Mutations in a nanobody directed against mitochondrial glutaredoxin-2

The target was mitochondrial glutaredoxin-2 from Lophotrochozoa: MNSLRTLVKCTGSSLLRVSQRNIMGSLFSSDTGSSNPELEQFVKEKINGNCVMVFSKTTCGFCRMAKETLNNAGATYEALEINNRPDAYEIQSILGKMTGSTTVPRVFINGKCIGGGSETKSLHNAGKLIPMIEDCGIKASL

The starting nanobody (VHH) was: QVQLVESGGGLVQAGGSLRLSCAASGSISNALFMGWYRQAPGKQRELVAAILLLGSIRYADSVKGRFTLSRDNAKNTVYLQMNSLKPEDTAVYYCNVYLGEDYWGQGTQVTVSS

The site comprised a target strand (K112 to I114), helical residues from L123 to D135, and the loop residue N110. The binder's CDR2 lay around target D135, while its Y37, N96 and D102 met target K128. Numbering is sequential along each chain, without an antibody scheme. All structures and binding changes were computed, not measured, and reflect how a model rated each interface. Each variant was compared with the parent sequence, the best design up to that point. Mutations always refer to the binder.

Variant 1 was L32F/L52F/L54G. L32 had contacted target K112, L52 had rested on target P131, M132 and D135, and L54 had met target N110 and D135. Predicted binding was greatly diminished. No reliable complex emerged, so the cause could not be assigned, although two added rings and a flexible glycine may have disturbed the loops' fit.

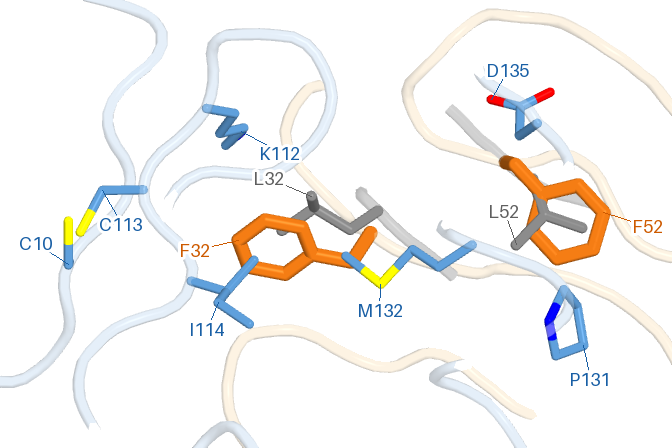
L32F and L52F near target K112, I114, P131, M132 and D135, with old side chains gray, new ones orange and target residues blue. In every panel, a dashed line is a polar contact in that particular model; the text counts only contacts that most of the models share.

Variant 2 was L53V. This CDR2 leucine had contacted target K112 and hydrogen-bonded through its backbone to target D135. In the modelled complex, the variant bound less favorably than the parent sequence. V53 still reached K112, but the backbone bonds from binder positions 53 and 54 to D135 were lost, as was binder L52's contact with target M132. Valine branches close to the backbone and may have distorted the loop.

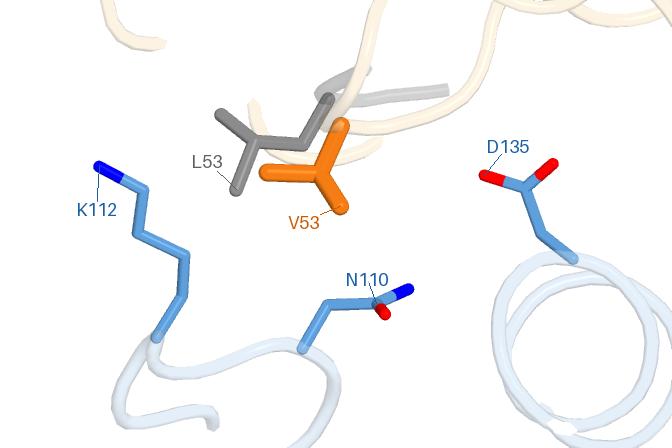
L53V beside target N110, K112 and D135.

Variant 3 was N30D/L32M/Y98F. In CDR1, N30 had grazed target K112 and L32 had rested against it. In CDR3, Y98 had contacted target I114, L123 and M132 and hydrogen-bonded to the I114 backbone. The variant was predicted to be an improved binder and became the parent sequence. D30 remained peripheral, F98 kept the nonpolar contacts without the hydrogen bond, and M32 additionally reached I114 and M132. Flexible methionine may have covered this hydrophobic patch better, but no mutation was isolated.

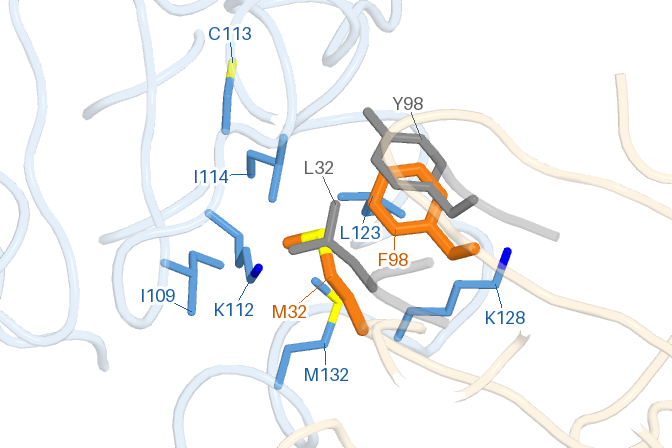
Y98F and L32M with target K112, I114, L123 and M132.

Variant 4 was F33H/L52M/L53N. F33 had lain against target K128 and M132, L52 against target P131, M132 and D135, and L53 against target N110 and K112. Predicted binding fell sharply. The model could not place the binder with confidence; greater polarity at positions 33 and 53 was one possible cause.

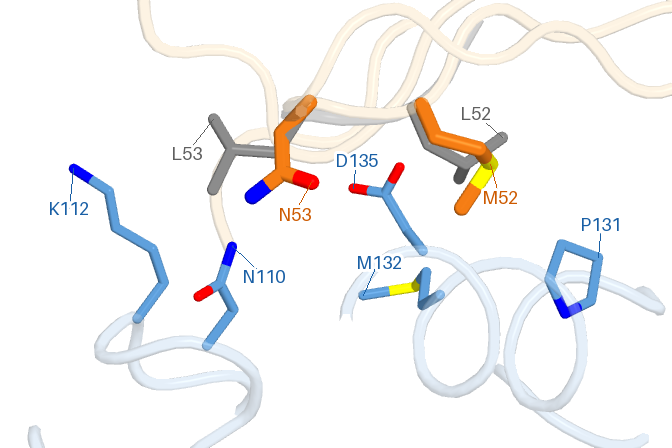
L53N and L52M, laid onto the earlier design's pose, near target N110, K112, M132 and D135.

Variant 5 was N96Y, replacing a CDR3 asparagine that hydrogen-bonded to target K128. The variant was computed to bind far less favorably than the parent sequence. No dependable pose remained, suggesting that an aromatic ring was too bulky among the residues surrounding K128.

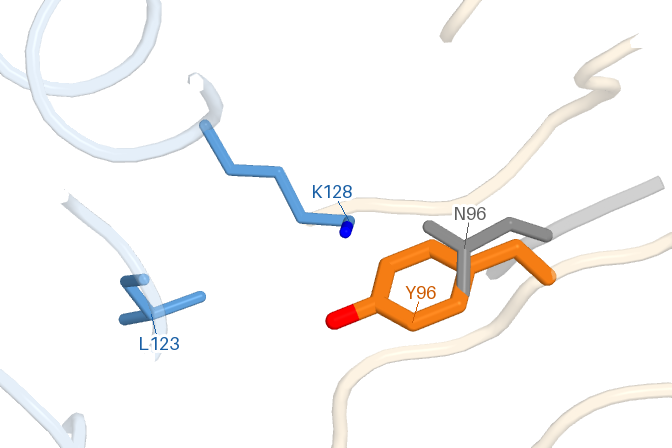
N96Y near target L123 and K128.

Variant 6 was L54F/G100Y/E101M. L54 had contacted target N110, D135 and K139, G100 had brushed target C10 and C113, and E101 had no consistent partner. The variant behaved as a compromised binder in the prediction. F54 added target I138, Y100 reached target T11, and M101 stayed unengaged, but binder S56 lost its backbone bond to D135. The added surface apparently did not offset this disturbance of CDR2.

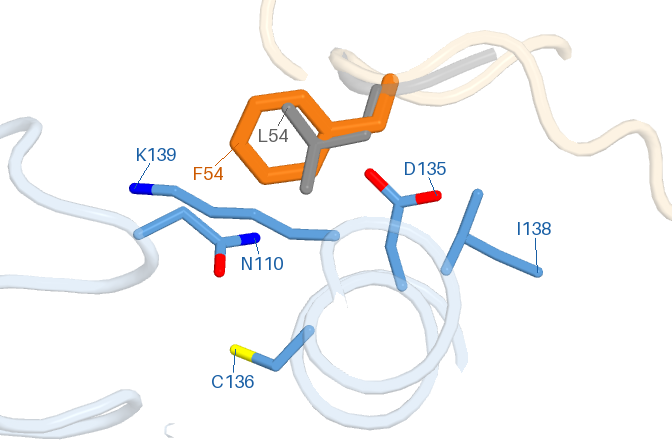
L54F with target N110, D135, I138 and K139.

Variant 7 was L53S/F98Y/L99D. L53 had contacted target N110 and K112, F98 had covered target I114, L123 and M132, and L99 had no lasting contact. Predicted binding was essentially preserved, and the parent sequence was retained. S53 kept the backbone bond to target D135 and added another hydrogen bond to it, but left N110 and K112. Y98 regained the I114 backbone bond and exchanged M132 for K128, while D99 stayed free and binder S56 lost its backbone bond. Gains and losses may have cancelled.

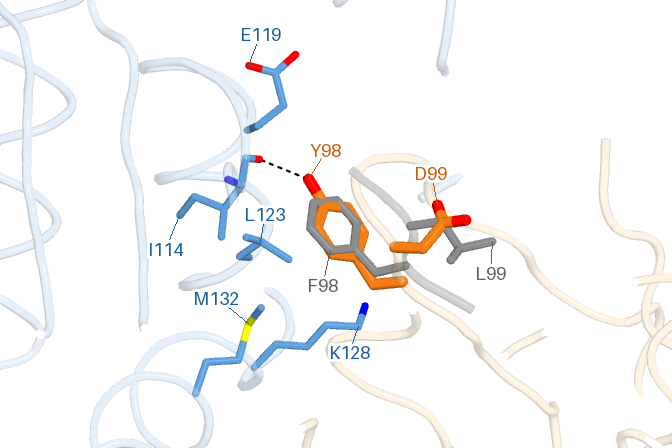
F98Y and L99D with target I114, L123, K128 and M132.

Variant 8 was F98V, removing the ring that lay on target I114, L123 and M132. The variant was modelled as binding far less favorably than the parent sequence. Its placement became uncertain, probably because valine was too short to fill a patch that both phenylalanine and tyrosine had occupied.

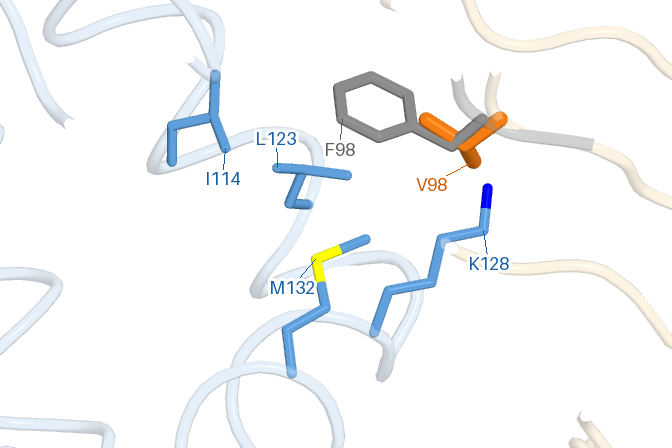
F98V facing target I114, L123, K128 and M132.

Variant 9 was L52I/N96D. L52 had spanned target P131, M132 and D135, and N96 had hydrogen-bonded to target K128. The variant was predicted to be a severely compromised binder. D96 formed a salt bridge with K128, but I52 retained only M132. The pose shifted, separating binder M32 from target K112 and M132 and breaking binder Y37's bond to the target A126 backbone. Either mutation could have caused the shift, which the salt bridge evidently did not repay.

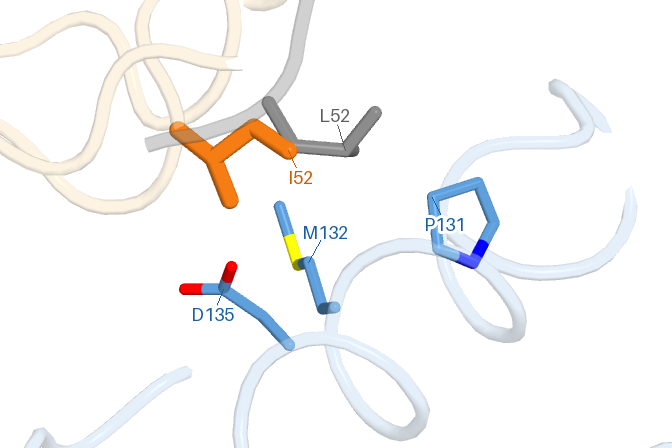
L52I beside target P131, M132 and D135.

Variant 10 was M32I/F33L/L53I. M32 had contacted target K112, I114 and M132, F33 target K128 and M132, and L53 target N110 and K112. Predicted binding dropped steeply. No trustworthy complex was obtained. Since all the replacements were hydrophobic, shape probably mattered, and isoleucine shared the branching of the earlier V53.

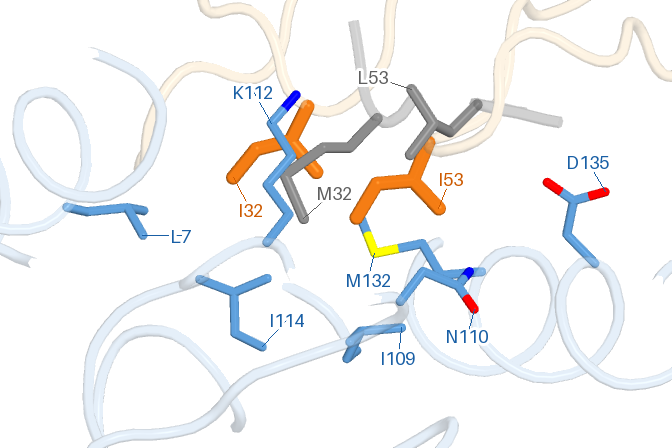
M32I and L53I near target N110, K112, I114, M132 and D135.

Variant 11 was G100A, at a CDR3 glycine that skimmed target C10 and C113. In the computed complex, it bound less favorably than the parent sequence. A100 made only marginal contact with target C113 and I114, which did not explain the decline. The loop may have needed glycine's backbone freedom, consistent with the decline of the variant carrying Y100.

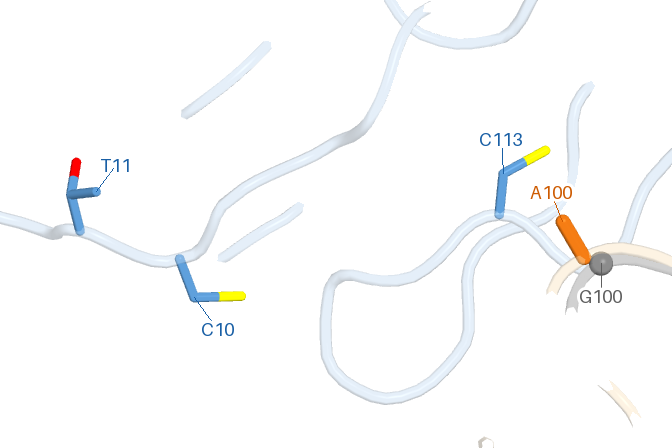
G100A near target C10, T11 and C113.

Variant 12 was L53D/R58M/N96T. L53 had contacted target N110 and K112, R58 had rested on target P131 and paired with E134, and N96 had bonded to target K128. The model rated the variant a compromised binder. D53 gained a salt bridge to K112 and a hydrogen bond to N110, and T96 kept the K128 bond. However, M58 lost the E134 salt bridge, and the binder's Y37–K128 and L52–M132 contacts disappeared along with its S56 backbone bond to D135. These scattered losses may have outweighed the polar gains.

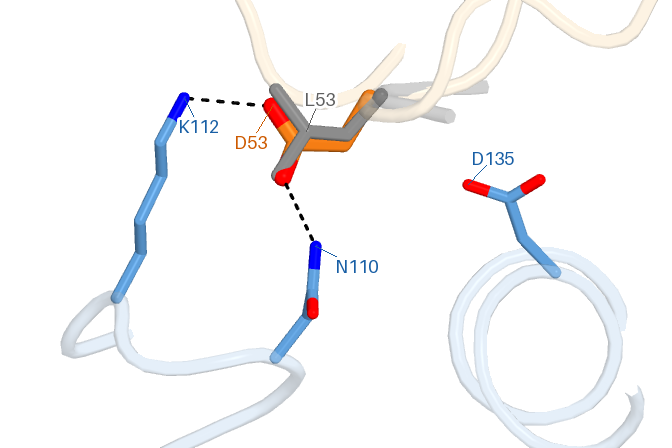
L53D with target N110, K112 and D135.

Variant 13 was L99D alone, at a CDR3 position without a persistent target partner. Predicted binding was enhanced, and the variant became the parent sequence. D99 also made no stable contact, so the contacts offered no explanation; aspartate may have suited an exposed loop position better. In variant 7, the accompanying mutations had presumably masked this benefit.

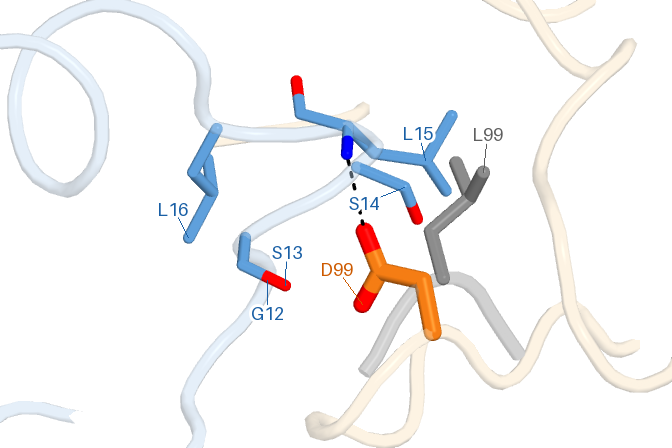
L99D with target G12, S13, S14, L15 and L16.

Variant 14 was A31W/M32E/L52Y. A31 had no regular partner, M32 had contacted target K112, I114 and M132, and L52 target P131, M132 and D135. The variant was expected to bind far less favorably than the parent sequence. The model found no convincing arrangement. A charge against the hydrophobic patch or crowding by the new rings could have been responsible.

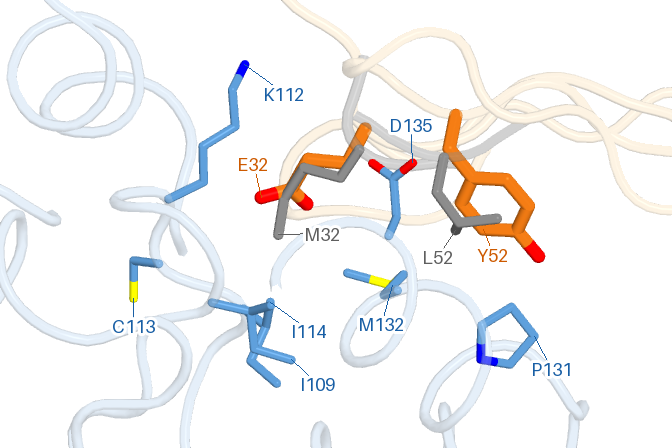
L52Y and M32E near target K112, I114, P131, M132 and D135.

Variant 15 was L52Q/L53A/Y103K. L52 had lain on target P131, M132 and D135, L53 had met target K112, and Y103 had no sustained contact. The variant was predicted to be a greatly compromised binder. Its pose was unresolved, possibly because CDR2 lost too much nonpolar surface, although the mutations were not separated.

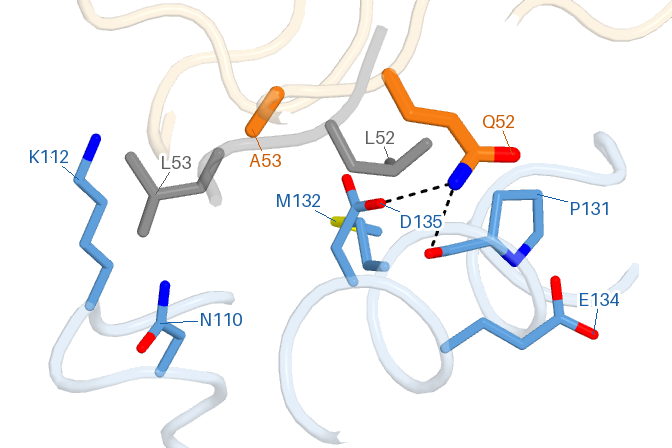
L52Q and L53A near target K112, P131, M132 and D135.

Variant 16 was L54R/R58Y. L54 had contacted target N110 and D135, with a backbone bond to the latter, and R58 had met target P131 and E134. Predicted binding was enhanced, and both mutations were kept. R54 preserved those contacts, reached target C136 and hydrogen-bonded to the target I138 backbone. Y58 stayed on P131 without the E134 salt bridge, and binder Y37 gained a hydrogen bond to target K128. Arginine's reach and tyrosine's fit against proline may both have contributed.

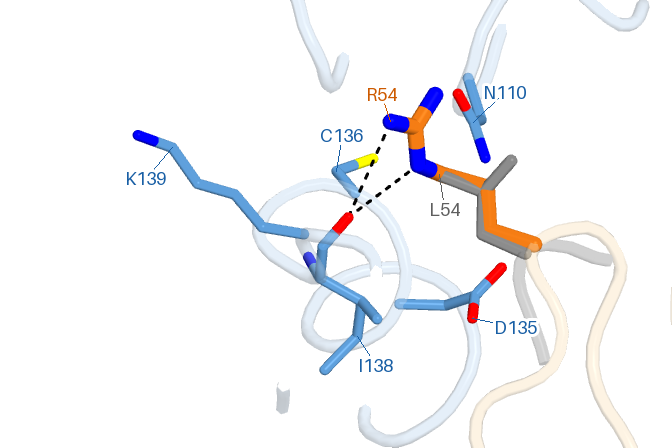
L54R with target N110, D135, C136 and I138.

The best design overall carried N30D/L32M/L54R/R58Y/Y98F/L99D. Its interface was confidently modelled, and its predicted binding far exceeded that of the start. Its sequence was: QVQLVESGGGLVQAGGSLRLSCAASGSISDAMFMGWYRQAPGKQRELVAAILLRGSIYYADSVKGRFTLSRDNAKNTVYLQMNSLKPEDTAVYYCNVFDGEDYWGQGTQVTVSS

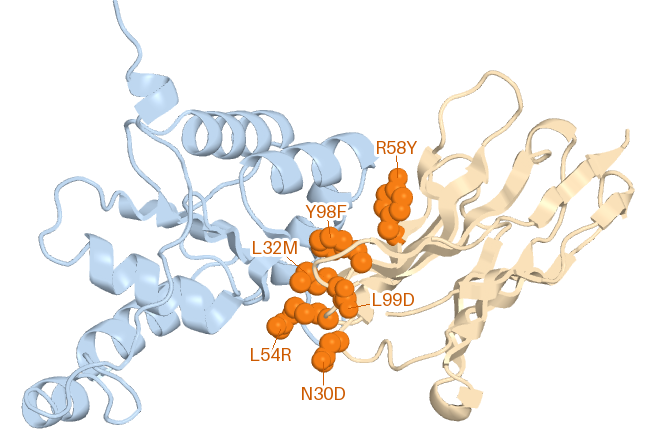
The final complex, with the target pale blue, the binder pale orange and side chains differing from the start as orange spheres.

Overall, the predictions favored an aromatic ring at binder position 98 over target I114, L123 and M132, with methionine nearby at 32. Target K128 was held by binder F33, Y37, N96 and D102. In CDR2, the predictions favored leucines at 52 and 53 and intact backbone bonds from positions 53, 54 and 56 to target D135, with R54 and Y58 favored as a pair. Aspartate at 99 and glycine at 100 were preferred despite little direct contact. The predictions disfavored valine at 53 or 98, tyrosine at 96, and new salt bridges gained at the expense of the surrounding fit. Every variant replacing L52 also fared much worse, although always alongside other mutations.